Editing a minibinder against a Roadblock/LAMTOR2 domain protein

The target was a Roadblock/LAMTOR2 domain-containing protein from Acidobacteriota. Its site combined an exposed strand, a neighbouring helical face bearing hydrophobic and acidic side chains, and the adjoining loops.

Target sequence: MSFAEVLTEVRECAGVSVTAISDRDGIPVECWGGEGGESEELLAEYSTFLREVTTANRELQLGELEQIVVAAERKIVLITNITGTYFLMTVVGRDGNPGKARFASRVAASRLRQDFV

Starting binder, 74 residues: SSDLVTLGVPFPPPGIKIEITFKPSPNTVKLLKRIAAIFDGKVDDVDPDFKKKLEKFKKRIQKEVKKILKKLKN

Computed backbone of the complex, before any changes:
Amino acid sequence: MSFAEVLTEVRECAGVSVTAISDRDGIPVECWGGEGGESEELLAEYSTFLREVTTANRELQLGELEQIVVAAERKIVLITNITGTYFLMTVVGRDGNPGKARFASRVAASRLRQDFV
Amino acid sequence: SSDLVTLGVPFPPPGIKIEITFKPSPNTVKLLKRIAAIFDGKVDDVDPDFKKKLEKFKKRIQKEVKKILKKLKN
């Protein structure tokens, strides 16, 4: 199953405006949606966020990070771990179906993990 | 599997919610209620050094989320 096909299942969730596969430097492997570079700005901030959280967790060793949810006033941003190198970002509006988007993102990340041998 | 845990990270403005889901280490499994209590600002009888690291972790997440919120349109 191609990257584009995996992302199609995520983007079909009601309210999803952006979904992207990125490395931990914020460089996209595959991207759908966004306007005027919006996805690039979010990917850059989220790659930094993941690095900061990972660094802070080295002293605590809480466990392996799987997903971060940031639910803002109108949008929810989902960061889902794929591997140690790649992550999946999904932006979904609160007026859509964020619960389905959360589940679909975790399923997509699990499928993608198999492709990053 | 039943290996995953979700923790809420407080964020001062109402209407903002931060959740972190992770596969906990064995030590974290034993301390989950105490970790949640520290995140909620409730005092607990955990090792002071561990508590300090947890507070630092919480503050780093809050700082980074503030940056992300500025990049989100609306």

The binder's second strand paired with the target's backbone between E64 and A71, its first helix met target L62, and its second helix lay along the helical face. All structures and effects on binding were computed, not measured. Each variant was made from the best binder so far, called the template, and edited positions always belong to the binder.

1. E to Q at position 19, F to M at 22, R to Y at 60 and L to Y at 69 were expected to weaken the complex greatly. Q19 kept its strand pairing but lost the salt bridge to target R102, and Y60 lost that to target E52. Although M22 touched more of the target, binder S25 gave up its hydrogen bonds. These polar losses may have added up.

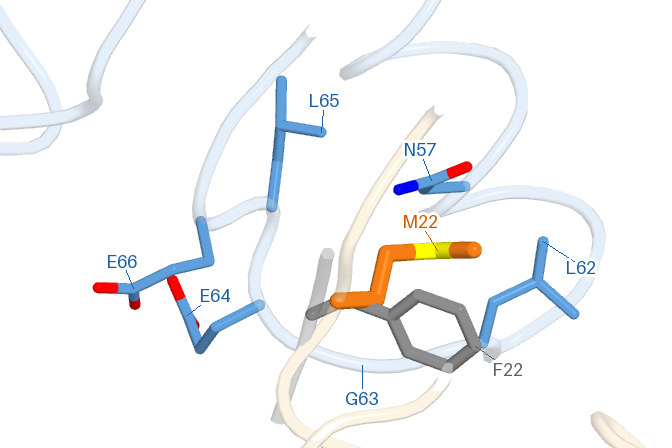
F to M at position 22 near target N57, L62 and L65, with the old side chain gray, the new one orange and target residues blue. Each close-up shows one of several predicted models, with close polar atoms joined by dashes; the discussion ignores those that don't recur across predictions.

2. F to H at position 50, K to Q at 53, F to Y at 57 and K to E at 73 amounted to a large predicted loss for binding. In the second helix, H50 left target L60, while Y57 exchanged packing on target V53 and L62 for a hydrogen bond to N57. More polar side chains probably suited this hydrophobic patch poorly.

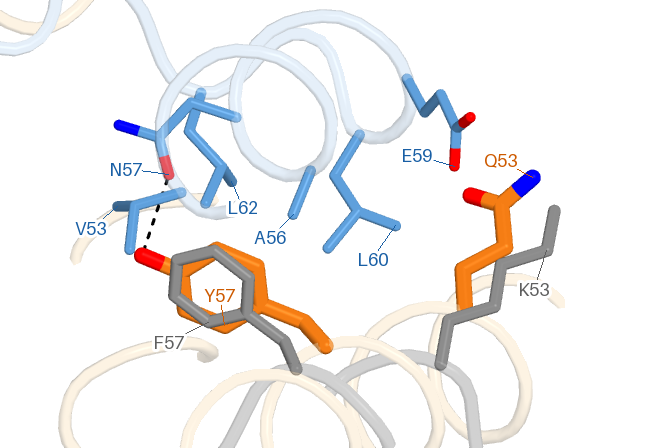
F to Y at position 57 and K to Q at 53, near target V53, N57 and L60.

3. With G to I at position 15, F to M at 22 and I to S at 35, modelled binding became much looser. M22 still met target L62, but S35 lost a marginal contact with it and binder T28 stopped packing there. Poorer burial of that leucine may have outweighed new backbone hydrogen bonds to target A71 and E73.

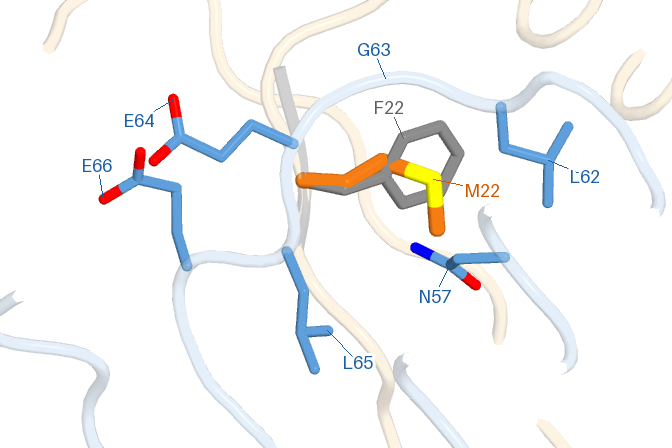
F to M at position 22, near target L62, E64 and L65.

4. Under E to D at position 19, T to S at 28 and N to E at 74, predicted binding was better, and this variant became the template. Where N74 had only grazed target R74, E74 packed against target A72 and R74 and hydrogen-bonded to the backbone from E73 to K75, plausibly anchoring the binder's tail. S28 preserved the contacts with target L62, while the shorter D19 lost the salt bridge to target R102. No edit could be credited alone.

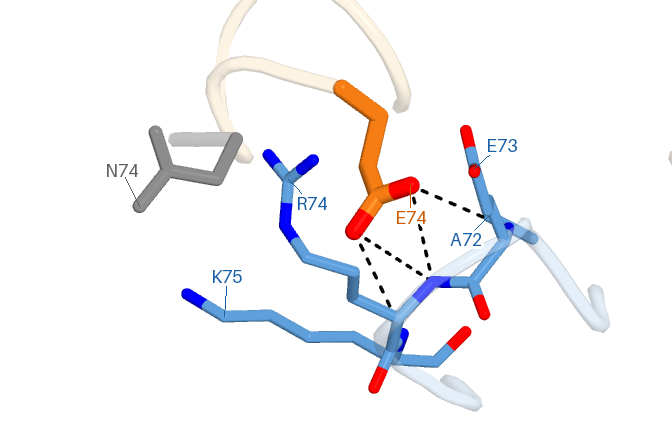
N to E at position 74, beside target A72 through K75.

5. Introduced into the template, D to E at position 19, D to E at 40, I to V at 68 and E to Q at 74 produced little net change in predicted binding, and were not kept. E19 regained target R102, V68 still met target Y46 and F49, and E40 made no lasting contact. Q74 lost the tail's hydrogen bonds, so these were either dispensable or compensated for.

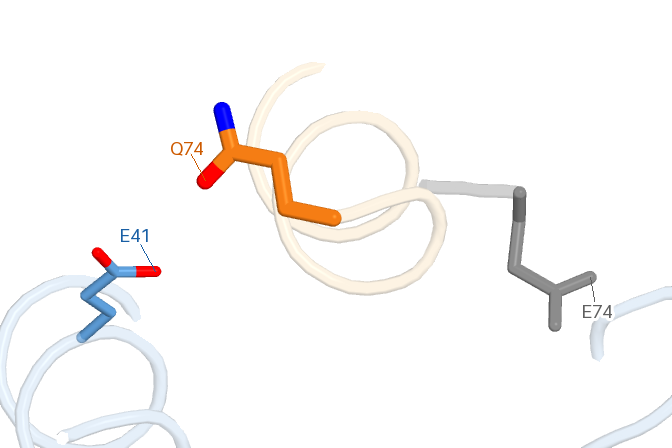
E to Q at position 74 near target E41, with the old binder laid onto the new pose.

6. K to L at position 17, D to L at 19, L to W at 31 and I to V at 68 were computed to be highly unfavorable. Both new leucines kept the strand paired, but W31 lost the contact with target L62, and V68 shifted from target F49 toward E45. Since V68 had just been tolerated, the bulky tryptophan or the loss of strand charges seemed likelier causes.

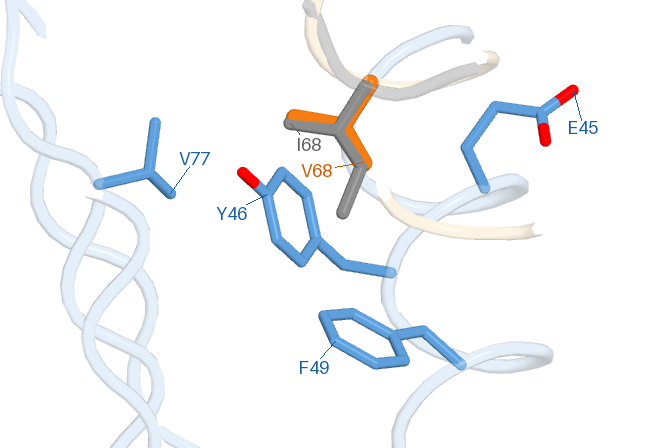
I to V at position 68, near target E45, Y46 and F49.

7. K to R at position 17, D to E at 19, F to K at 57 and E to Q at 74 were expected to weaken the complex severely. The binder could not be placed reliably, so its new contacts were unknown. Binder F57 had covered target A56 and L60, a nonpolar surface where a charge was probably unwelcome.

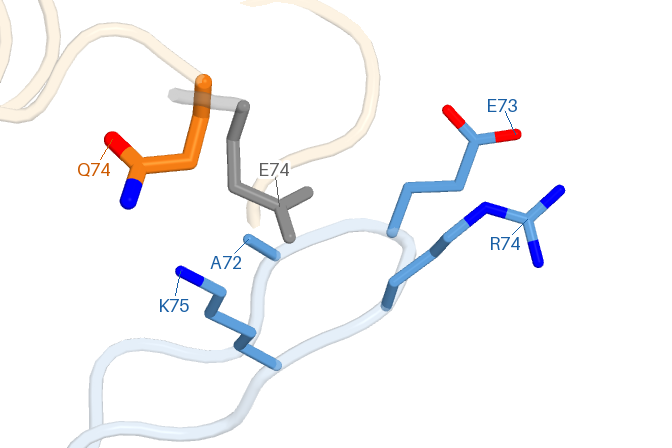
E to Q at position 74, with target A72 through K75.

8. F to K at position 22, L to W at 32 and E to Y at 74 represented a large predicted loss, and no trustworthy bound arrangement emerged. Binder F22 and L32 had both rested against target L62. Adding charge and bulk there may have disrupted the hydrophobic cluster, while Y74 removed the carboxylate that had engaged the target's loop.

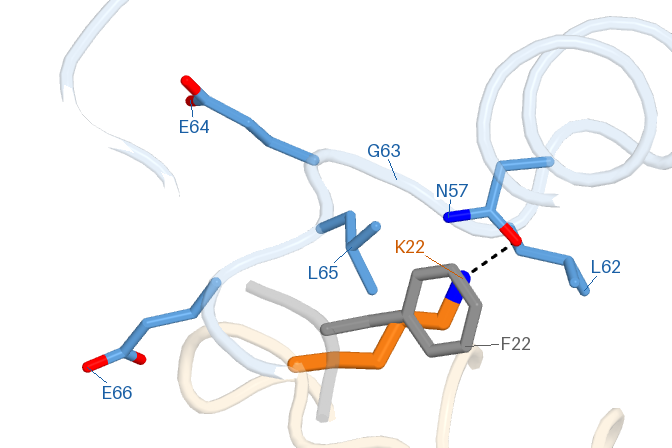
F to K at position 22, with target L62, E64 and L65.

9. With I to V at position 16, D to E at 19, V to E at 29 and K to G at 73, modelled binding held about steady, and the template stayed. The smaller V16 loosened its contact with target A72, E19 restored the salt bridge to target R102, and positions 29 and 73 remained peripheral. Again the bridge came with no net benefit.

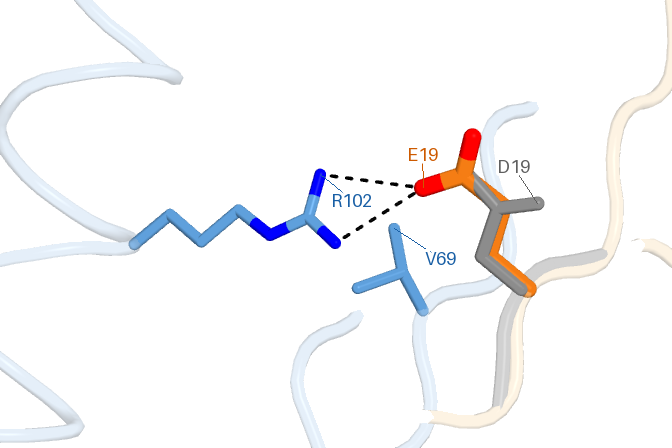
D to E at position 19, near target V69 and R102.

10. Under P to K at position 13, I to V at 61, I to G at 68 and K to A at 71, predicted binding was better, and all four edits entered the template. G68 traded packing on target Y46 and F49 for a backbone hydrogen bond to Y46. Binder A71 packed against target E41 and E45, giving up a salt bridge to E41, and binder L72 now reached target V91. Smaller side chains perhaps let the helix settle closer, although V61 had less contact and K13 none that persisted.

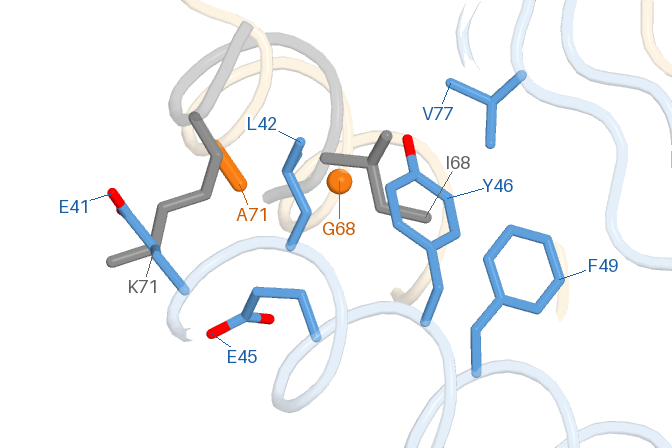
K to A at position 71 and I to G at 68, near target E41, E45, Y46 and F49.

11. Introduced into the template, L to F at position 32, R to Y at 60 and L to P at 72 produced a large loss in predicted binding. F32 stayed on target L62, but Y60 forfeited the salt bridge to target E52, and P72 lost target L42, V77 and V91. Proline lacks an amide hydrogen and may also have distorted the helix end.

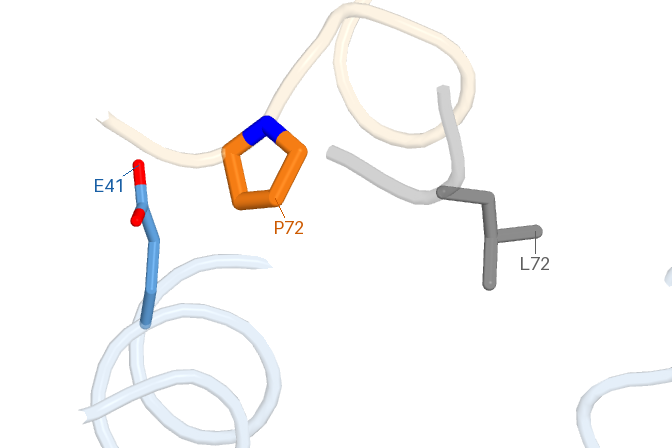
L to P at position 72 near target E41, with the old binder laid onto the new pose.

12. T to H at position 21, R to S at 60 and E to W at 74 were computed to be unfavorable. H21 kept the strand pairing and added a hydrogen bond to target R102. That apparently did not make up for S60 losing the salt bridge to target E52 and W74 losing the hydrogen bonds to the target's backbone.

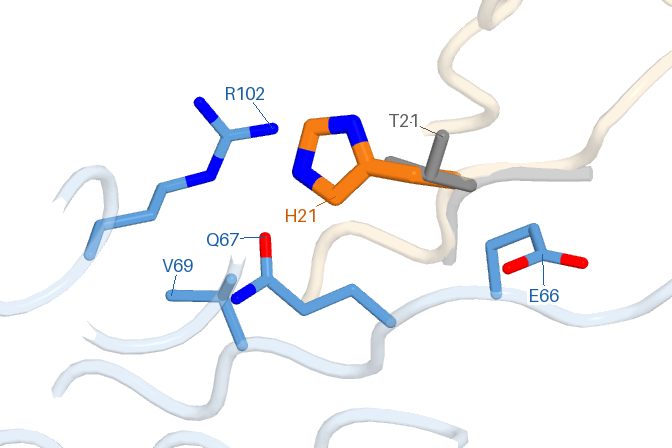
T to H at position 21, near target Q67 and R102.

13. K to W at position 17, D to W at 19 and I to F at 35 were expected to weaken the complex markedly. The strand remained bonded to target A71 and V69, and F35 still touched target L62, although binder L31 no longer did. These modest contact changes did not explain so large a drop.

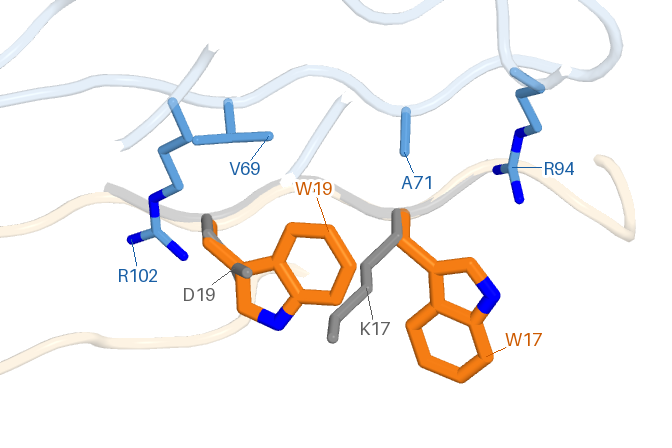
D to W at position 19 and K to W at 17, near target V69, A71, R94 and R102.

14. I to Y at position 16, K to N at 23, A to L at 71 and K to E at 73 amounted to a predicted loss for binding. Y16 and L71 gained packing and N23 kept its contacts, but binder G68 lost its bond to target Y46, as though the larger L71 had displaced the helix. The binder's new E73 also lay near the target's own E73, inviting repulsion.

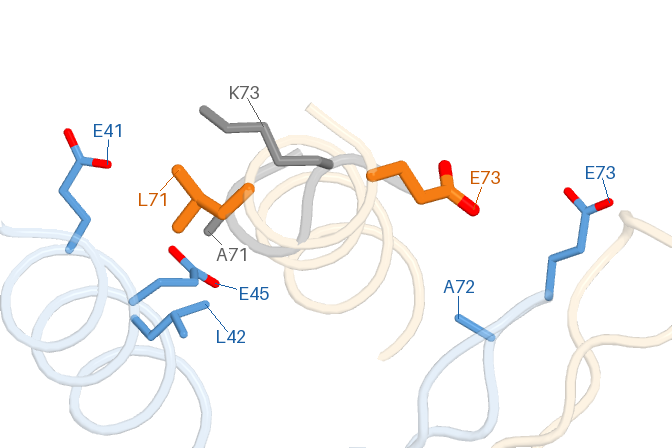
A to L at position 71 and K to E at 73, near target E41, L42, E45 and E73.

15. With K to E at position 17, D to E at 19, G to I at 68 and K to G at 73, modelled binding became looser. The strand stayed paired and regained its salt bridge. However, I68 replaced the hydrogen bond to target Y46 with packing, G73 released target R74, and binder L72 lost target V91, suggesting a less snugly seated helix end.

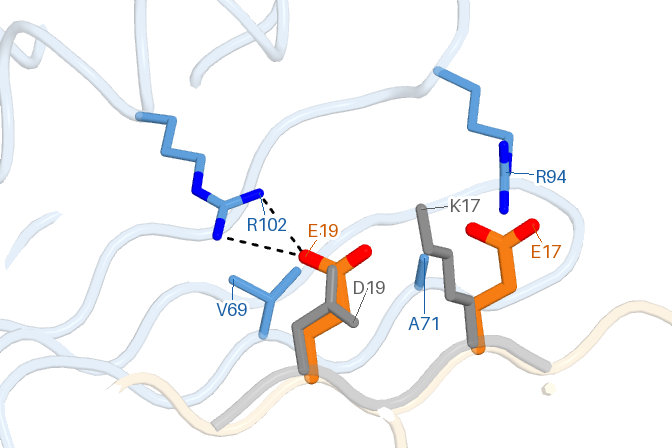
D to E at position 19 and K to E at 17, near target V69, A71, R94 and R102.

16. Under F to Y at position 50, K to Y at 53, F to Y at 57 and L to I at 72, predicted binding was far worse, and the binder's placement was uncertain. Both phenylalanines had lain against target L60, and binder L72 against target L42, V77 and V91. Added hydroxyls and altered branching may have disturbed both patches at once.

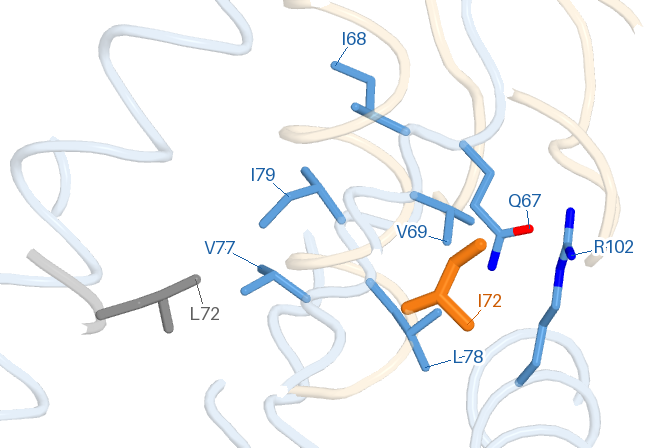
L to I at position 72, with target I68, V77 and I79, and the variant laid onto the template's pose.

17. Introduced into the template, D to E at position 19, F to L at 50 and V to I at 61 produced essentially no change in predicted binding, and were not retained. E19 again bridged to target R102 and I61 packed against target F49 and V53, while L50 left target L60. The phenylalanine at 50 therefore seemed replaceable, at least in this combination.

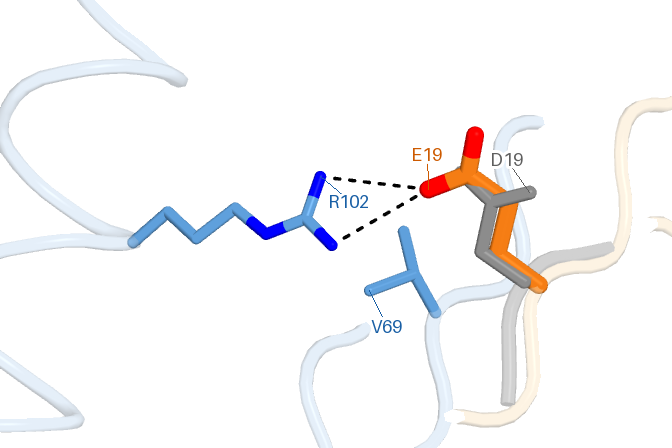
D to E at position 19, beside target V69 and R102.

18. F to R at position 22, G to I at 68 and E to Q at 74 were computed to be strongly unfavorable. R22 hydrogen-bonded to target N57 but brought a charge beside the hydrophobic target L62. I68 lost the hydrogen bond to target Y46 and Q74 disengaged, so both ends of the interface probably suffered.

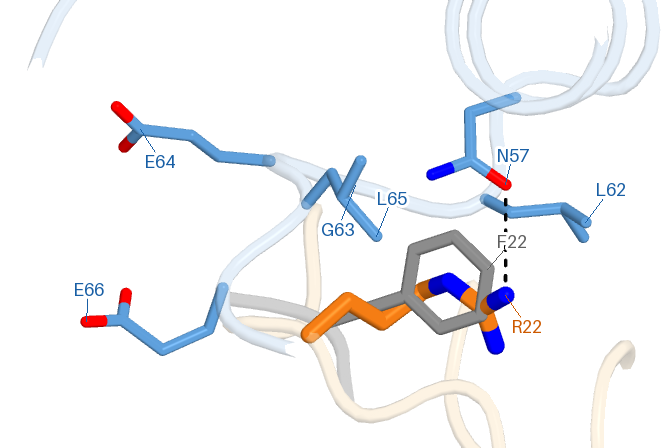
F to R at position 22, near target N57 and L62.

19. K to R at position 17, L to M at 32 and F to Y at 57 were expected to weaken the complex. R17 added packing on target A71, but binder M32 and I35 came away from target L62. Y57 again gained a hydrogen bond to target N57 while losing V53, apparently a poor exchange for nonpolar burial.

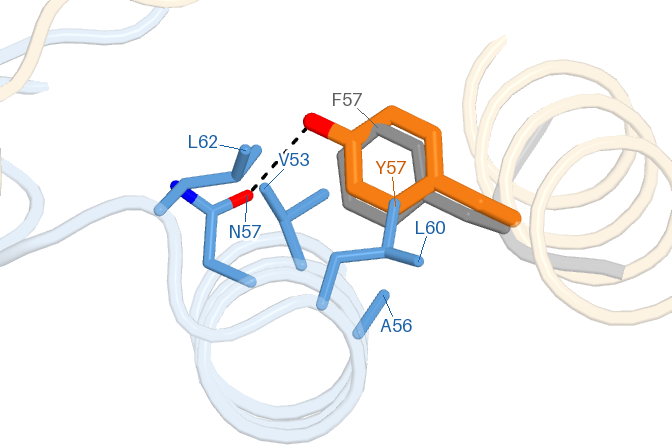
F to Y at position 57, near target V53, N57 and L60.

The best design was variant 10, predicted to bind far better than the start. It carried D19, S28 and E74 from variant 4, together with its own K13, V61, G68 and A71.

Final sequence: SSDLVTLGVPFPKPGIKIDITFKPSPNSVKLLKRIAAIFDGKVDDVDPDFKKKLEKFKKRVQKEVKKGLKALKE

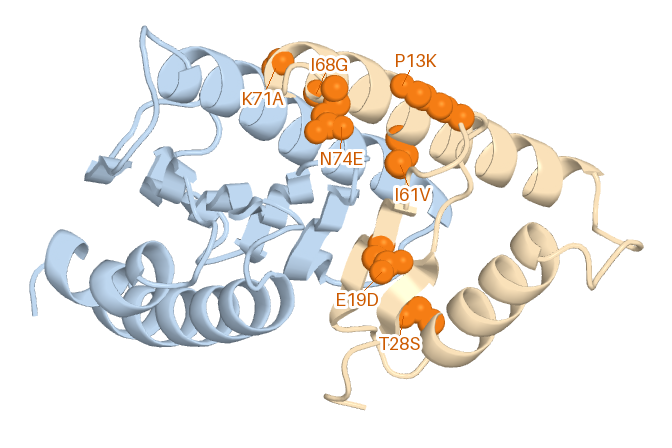
The final complex, with the target pale blue, the binder pale orange and side chains that differ from the start as orange spheres.

Because edits always came in groups, the preferences of single positions remained inferences. The predictions favored a binder strand paired to the target through positions 17, 19, 21 and 23, with K at 17 and either D or E at 19. They also favored hydrophobic support: F22, L31, L32 and I35 around target L62; F57 against target V53, A56 and L60; and L72 against target L42, V77 and V91. Binder R60 complemented target E52, small residues at 68 and 71 suited the approach to the target's helix, and E74 offered a plausible, though not indispensable, grip on the target's loop.

The predictions disfavored combinations that placed a positive charge at 22 or 57, methionine at 22, tyrosine at 57, large hydrophobic residues at 17 and 19, aromatic bulk at 31, 32 or 35, or proline at 72, as well as those that removed the arginine at 60.